Substitutions in a minibinder against nucleoside triphosphatase nudI

The target is nucleoside triphosphatase nudI from Hyphomicrobiales.

Target sequence: MSEPVVTASALLVNESGQVLFGLRADWKKAWPGHWDAIGGRVEPDETPDDAMGREVHEEAGVMPTEFLWLDCVPERRPDVYGDALHHVYAVTAWTGGVPESVCDEHTEIGWFAPEELDALTNLADIDYVRLAGVATRQRQAVSGG

Starting binder sequence: GLEEILAGMTAAELVELYKATFRALRRSTSPRERKRLKALLASIFVHHAVAIKRERREARGEQ

Structure prediction before any mutation:
């Protein structure tokens, strides 16, 4: 029996309230050609918090410095992609400059307002519309006090 | 015991328990407690995988 998969995903939120997403490469087994949050599998011996920071660095070239765990959501197509639990974080501050695509796992990256995500036909998880909204509000709450 | 309790829970209940356990892990500073909570998270997730498969079969009418 294969081991269940745990992932950690980051919703990087800029000062304009837009959230960073990557277009998954066509060779990816799960959700190829779909917009997805930056993130990946939690490795042995690391926590979801650790995996989130590592994946953001590996995929977007920046290091989170302020972040909040938002939710853990199950894989919406376990019949196709297997069972998984996805931890989702809001990342509201980072170092290392402007996030950019620094690996081959995404063919493109982009900044989306939450309502723009709702219009996509190729979003990997519809929960990202809700969670992007939460993350944007979290960014506003931190700045507004 | 614990394993019997987890085995009787729905997938949705297990997700909520997982989230509560993860919150506790994030607050913990004790290495022994953190190790125990990580083991508990792993056990909850294994039972979630079982519950998901069972509930999918029931939703489709398969046995």
């Amino acid at each position: 029996m294969s081991e269940p998969v745990v992932t950690a995903s980051a919703l990087l939120v800029n000062e304009s309230g837009q959230v960073l997403f990557g277009l998954r490469a066509d060779w990816k087994k799960a959700w190829p050609g779909h917009w997805d949050a930056i993130g990946g599998r939690v490795e042995p011996d690391e926590t979801p918090d650790d995996a989130m920071g590592r994946e953001v660095h590996e995929e977007a070239g920046v290091m989170p410095t302020e972040f909040l765990w938002l939710d853990c959501v199950p894989e919406r197509r376990p019949d196709v992609y297997g069972d998984a639990l996805h931890h989702v974080y809001a990342v509201t501050a980072w170092t290392g400059g402007v996030p950019e695509s620094v690996c081959d796992e995404h063919t493109e990256i982009g900044w989306f307002a939450p309502e723009e995500l709702d219009a996509l036909t190729n979003l990997a998880d519809i929960d990202y519309v809700r969670l992007a909204g939460v993350a944007t509000r979290q960014r506003q709450a931190v700045s507004g006090g | 015991g614990l394993e019997e309790i987890l085995a009787g829970m729905t997938a949705a209940e297990l997700v909520e328990l997982y989230k509560a356990t993860f919150r506790a892990l994030r607050r913990s500073t004790s290495p022994r407690e953190r190790k125990r909570l990580k083991a508990l998270l792993a056990s909850i997730f294994v039972h979630h995988a079982v519950a998901i498969k069972r509930e999918r079969r029931e939703a489709r009418g398969e046995q």

Every structure and binding effect described here is computed, and none has been measured.

Q: Which direction does predicted binding move with the binder substitutions K19→M and R23→M?

A: Downward. In the starting design, both helix 2 residues lie against the target's W69, and K19 forms a salt bridge with its D71. The variant cannot be placed reliably on the target. Losing the bridge may contribute, but the two effects cannot be separated. The starting design stays.

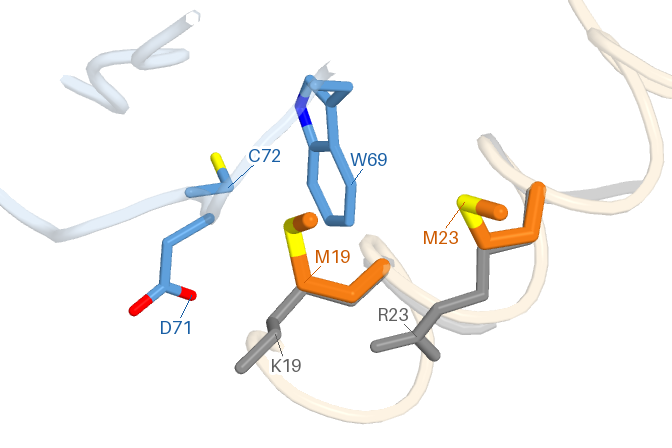
K19→M and R23→M overlaid on the earlier pose, with old side chains gray, new ones orange, and target W69, D71 and C72 blue. Throughout, dashed lines are the polar contacts of just the one model drawn; the text follows the consensus of the predictions, so the two can differ.

Q: Is F22→L predicted to give a stronger binder, a weaker binder, or no change?

A: A weaker binder. F22, on helix 2, nestles against the target's P48, W69 and H87. Leucine is also hydrophobic, but probably cannot cover these rings as a flat aromatic side chain does. No dependable pose emerges, and F22 stays.

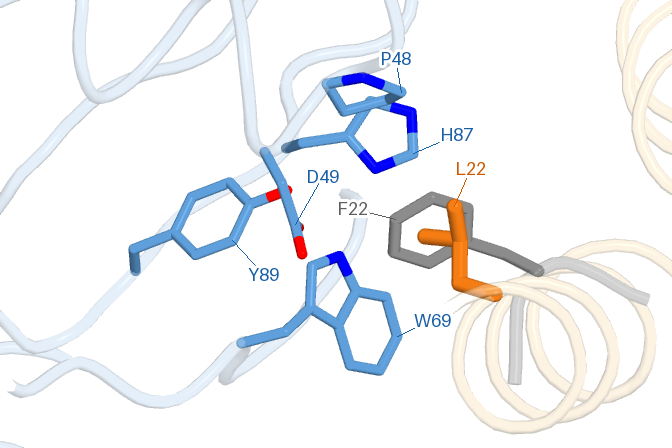
F22→L among target P48, D49, W69, H87 and Y89.

Q: Does V15→A help or hurt modelled binding?

A: It hurts. V15, on helix 2, makes a nonpolar contact with target P74. Alanine may be too short to reach the proline, although the variant's placement is uncertain. Valine is retained.

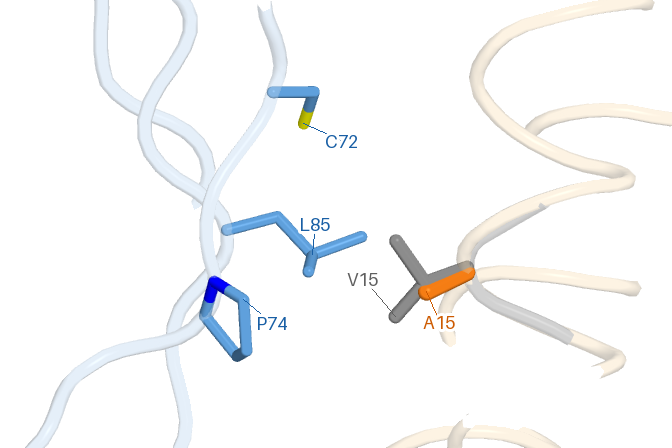
V15→A overlaid on the earlier pose, near target C72, P74 and L85.

Q: Do H48→F and K53→E together raise, lower or preserve predicted binding?

A: They raise it. On helix 3, H48 only grazes the target's P74 and L85, whereas F48 settles against L85. K53 brushes target M1, and E53 has no lasting partner. Elsewhere, binder R56 gains a salt bridge to target D83, and binder A49 shifts from D83 to target P4. The binder's F45 and I52 lose touch with target A84 and P78, respectively.

A nonpolar ring plausibly suits leucine better than histidine does, but neither substitution can be credited alone. Both are carried forward in the best design so far.

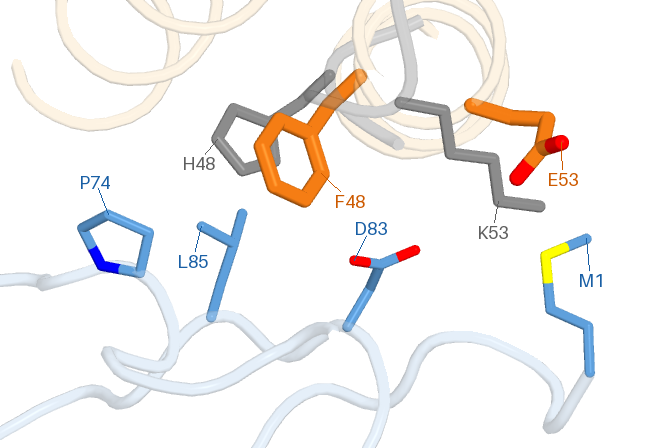
H48→F and K53→E with target M1, P74, D83 and L85.

Q: Plainly, is K19→N expected to help or harm binding?

A: It harms predicted binding severely. In the best design so far, K19 runs along the target's W69 and C72 and pairs with its D71. Short, neutral asparagine probably supplies neither the reach nor the charge. The model finds no convincing bound arrangement, and lysine stays.

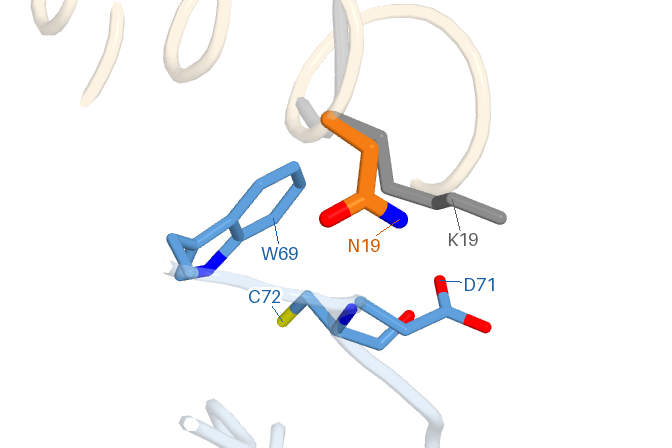
K19→N overlaid on the earlier pose, beside target W69, D71 and C72.

Q: Which way does computed binding move with F45→D?

A: Downward. F45, on helix 3, spreads over the target's P4, V5, V6 and L85, while aspartate reaches only P4. A short, charged side chain seems a poor cover for this nonpolar patch, and the substitution is dropped.

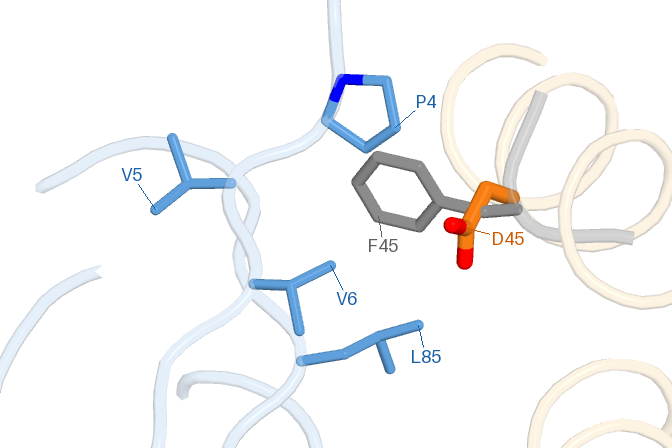
F45→D facing target P4, V5, V6 and L85.

Q: Where does the prediction put K19→M with R26→W: stronger binder, weaker binder, or no change?

A: Much weaker binder. On helix 2, K19 and R26 form salt bridges with target D71 and D49, respectively, and both lean on target W69. Removing both charges may explain why the variant has no trustworthy pose, though tryptophan's bulk could also matter. Neither is kept.

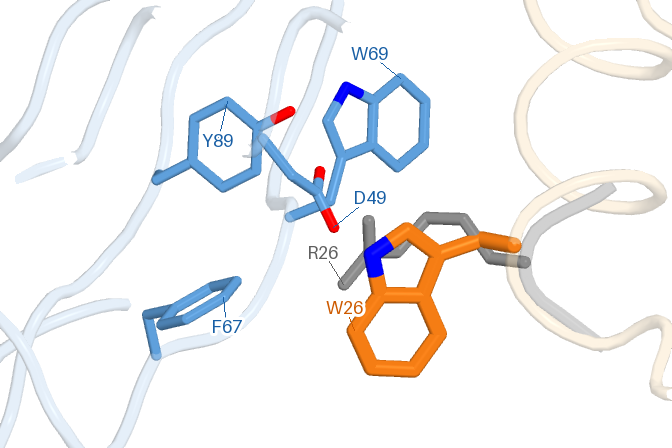
R26→W overlaid on the earlier pose, with target D49, F67, W69 and Y89.

Q: Does Y18→F help or hurt predicted binding?

A: It hurts badly. Y18, on helix 2, rests against the target's C72, L85 and H87 and hydrogen-bonds to that histidine. Phenylalanine lacks only the hydroxyl, yet the binder's position becomes uncertain. This suggests that the polar tip helps seat the ring. Y18 stays.

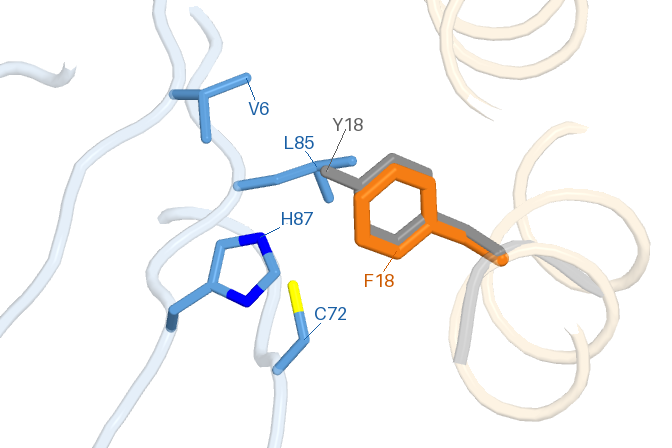
Y18→F overlaid on the earlier pose, among target V6, C72, L85 and H87.

Q: Does A49→V raise, lower or preserve modelled binding?

A: It raises it. Both the old and the new side chain at this helix 3 position touch target P4. With the partner unchanged, the likely gain is a snugger fit of valine's extra methyl groups against the proline ring. V49 joins the best design so far.

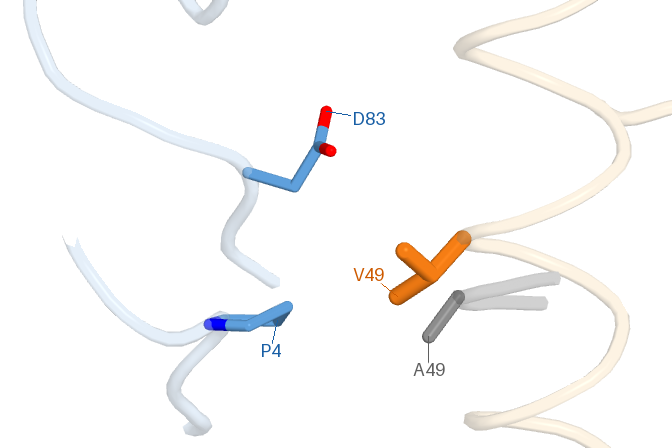
A49→V near target P4 and D83.

Q: In plain terms, does K19→R help or harm predicted binding?

A: Neither, really. Arginine keeps the contact with target W69 and the salt bridge to target D71, and trades packing against target C72 for a hydrogen bond to its backbone. Either long, positive side chain appears to serve. With no clear gain, K19 stays.

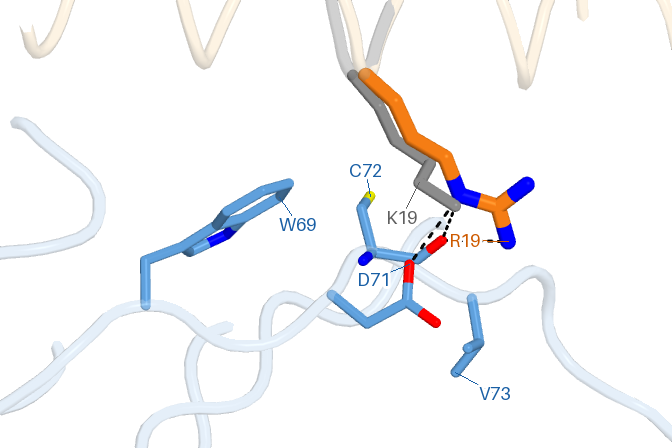
K19→R beside target W69, D71, C72 and V73.

Q: Which direction does expected binding take with Y18→F and R56→W?

A: Steeply downward. This step removes the hydroxyl that bonds to target H87, along with the helix 3 arginine that touches target P78 and pairs with target D83. No reliable complex results. Y18→F alone already carries a large predicted cost, so tryptophan's share is unknown. Both are discarded.

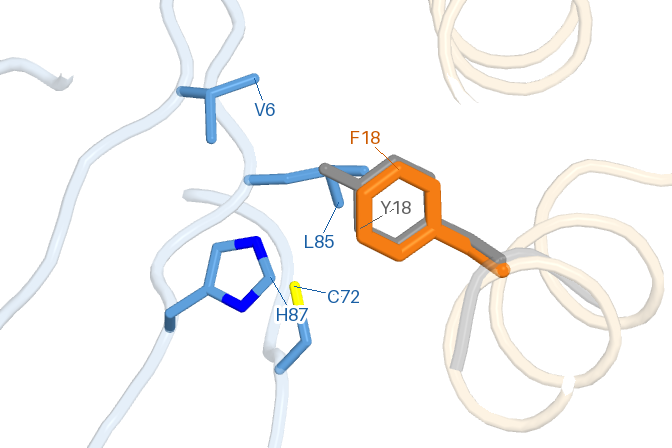
Y18→F from the paired substitution, overlaid on the earlier pose with target V6, C72, L85 and H87.

Q: Does K19→L model as a stronger binder, a weaker one, or no change?

A: A far weaker one. Leucine offers nonpolar surface for the target's W69 and C72, but cannot replace lysine's salt bridge to target D71. Its pose is unresolved. Given that arginine is tolerated and asparagine is not, positive charge looks important here. K19 remains.

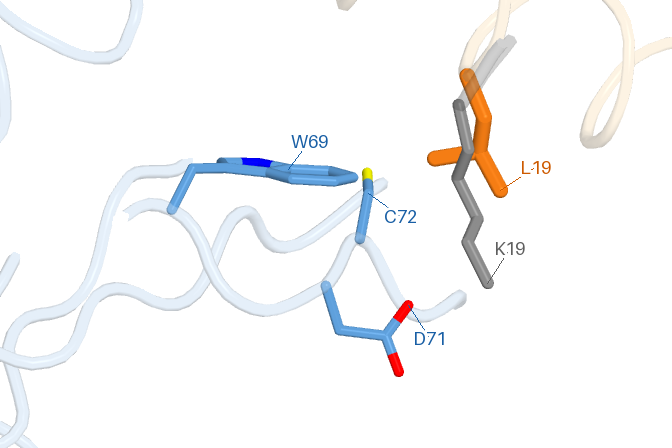
K19→L with target W69, D71 and C72.

Q: Do F22→Y and F45→Y help or hurt computed binding?

A: They hurt greatly. Y22 keeps the target's P48, W69 and H87 as neighbours and adds a hydrogen bond to its Y89. Y45 keeps target P4 and L85, exchanges V5 and V6 for A84, and bonds to the backbone of target D83. Binder V49 loses its contact with P4.

The new bonds may not repay the disturbed packing or the cost of burying hydroxyls, but neither substitution can be singled out. The pair is dropped.

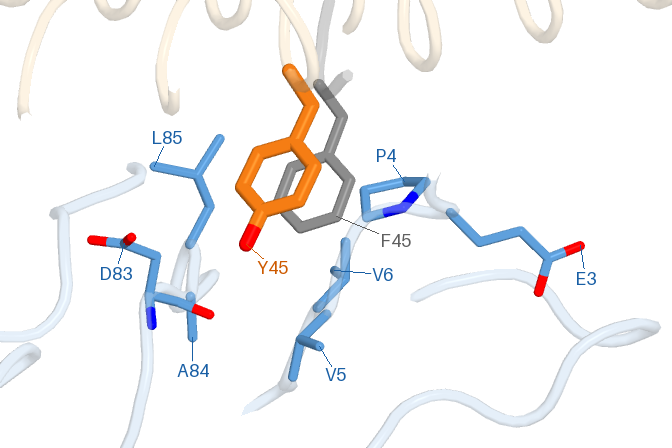
F45→Y among target E3, P4, V5, V6, D83, A84 and L85.

Q: Do L25→F and F45→E raise, lower or preserve predicted binding?

A: They raise it. On helix 2, L25 has no regular partner, whereas F25 reaches target T47. E45 holds on to target P4 but gives up V5, V6 and L85. The binder's V49 and V50 pick up target E3 and M1, respectively, while its Y18 loses both packing and hydrogen bonding with target H87.

The added contacts may outweigh the losses, or glutamate may fit better than the shorter aspartate. Neither substitution is tested alone, and both enter the best design so far.

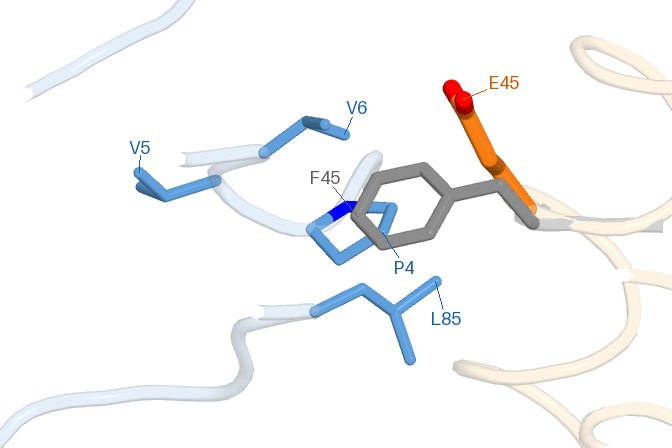
F45→E facing target P4, V5, V6 and L85.

Q: Put simply, does F22→L help or harm modelled binding in this updated design?

A: It harms it considerably. F22 still sits against the target's P48, W69 and H87, and leucine again leaves the binding arrangement in doubt. The binder's nearby F25 apparently cannot make up for the missing ring, so F22 is retained.

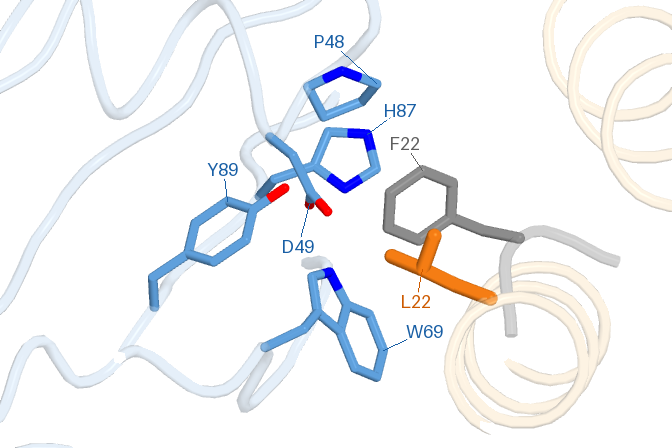
F22→L beside target P48, D49, W69, H87 and Y89.

Q: Which way does predicted binding go with F22→V?

A: Sharply downward. Valine touches target W69 but misses P48 and H87. Binder F25 also comes away from target T47, although binder Y18 regains contact with H87. As with leucine, a smaller aliphatic side chain seems unable to fill the site. F22 stays.

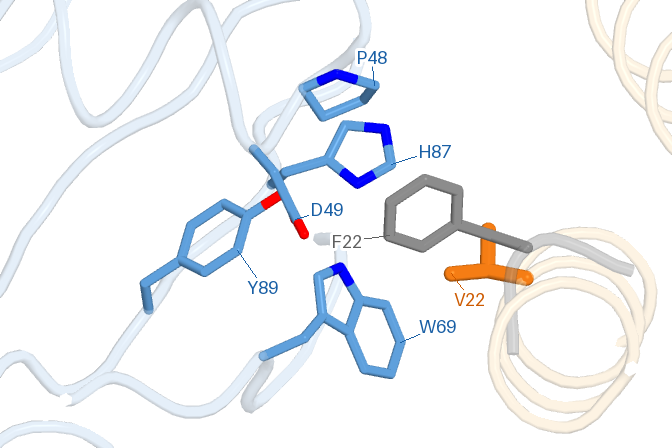
F22→V among target P48, D49, W69, H87 and Y89.

Q: Is R56→Y expected to make a stronger binder, a weaker binder, or no difference?

A: The prediction is a much weaker binder. R56 lies on target P78 and forms a salt bridge with target D83, while tyrosine touches target D79 instead. Binder Y18 recovers its packing and hydrogen bond with target H87, but this apparently does not offset losing the arginine's contacts. R56 is kept.

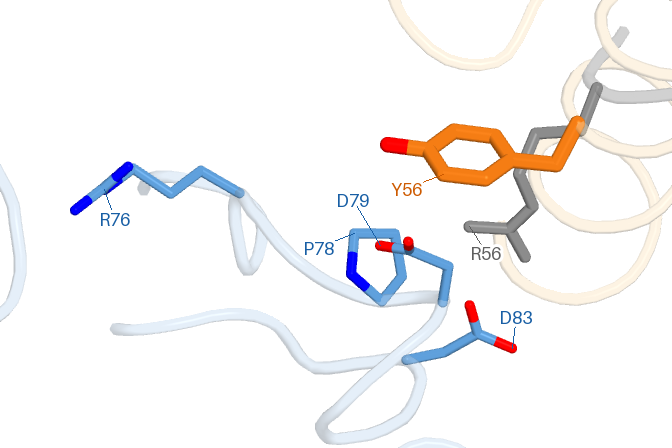
R56→Y near target R76, P78, D79 and D83.

Q: Do R23→K and F48→M help or hurt predicted binding?

A: They hurt a great deal. K23 still meets target W69, and M48 still meets target L85. Binder Y18 regains its packing and hydrogen bond with target H87, binder E45 gains L85, and binder V49 loses target E3. These contacts do not explain so large a drop. Neither substitution is adopted.

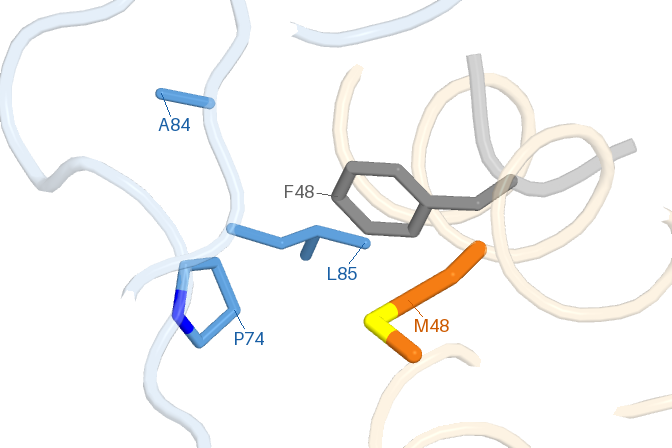
F48→M beside target P74, A84 and L85.

Q: Does I52→G raise, lower or preserve computed binding?

A: It raises it. I52, on helix 3, only skims target D83, and glycine makes no persistent contact. Binder F48 now reaches D83, and binder Y18 again touches and hydrogen-bonds to target H87, while binder V49 loses target E3. Glycine usually destabilizes a helix, but removing bulk here may let neighbouring residues settle closer. G52 is carried forward.

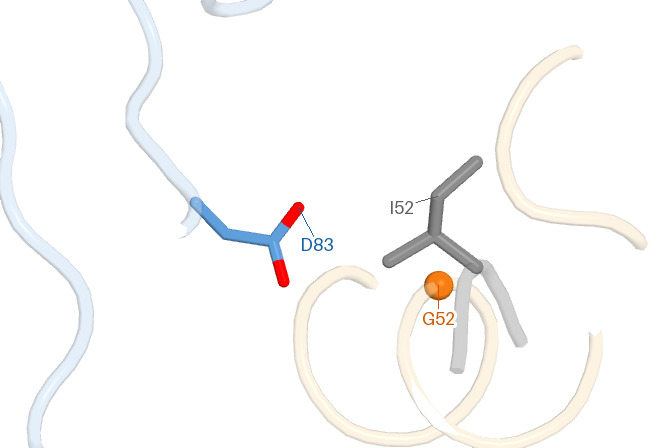
I52→G near target D83.

Q: Which design is best overall?

A: The one combining L25→F, F45→E, H48→F, A49→V, I52→G and K53→E. It is predicted to bind far better than the starting design, and its interface is modelled with confidence.

Final binder sequence: GLEEILAGMTAAELVELYKATFRAFRRSTSPRERKRLKALLASIEVHFVVAGERERREARGEQ

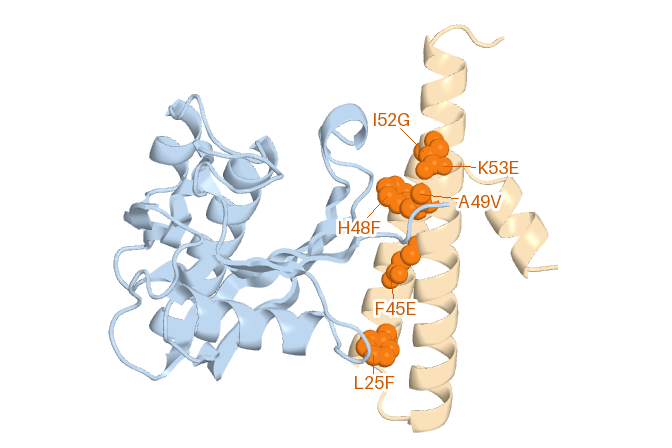
The whole final complex, with the target pale blue, the binder pale orange, and side chains that differ from the start shown as orange spheres.

Q: What does this target want from a binder?

A: On helix 2, the predictions favor aromatic residues flanked by long, positive ones. They prefer tyrosine at 18, against the target's C72, L85 and H87, and phenylalanine at 22, against its P48, W69 and H87. Lysine or arginine at 19 pairs with target D71, and valine at 15 covers target P74. The binder's R23 and R26 lean on W69, R26 also pairs with target D49, and binder F25 reaches target T47, though these positions are changed only alongside others.

On helix 3, the predictions favor valine at 49 against target P4, glycine over isoleucine at 52, and arginine at 56 beside target P78 and D83. Binder F48, against the target's P74, D83 and L85, and binder E45, against its P4 and V6, are supported only as parts of pairs. So is binder E53, which ends up near the like charge of target D83 and may bring no benefit itself.

The predictions argue against a neutral residue at binder position 19, a smaller aliphatic one at 22, phenylalanine at 18, alanine at 15, aspartate at 45 and tyrosine at 56. They also disfavor F22→Y with F45→Y, and R23→K with F48→M, even though both pairs look chemically mild and come with added hydrogen bonds.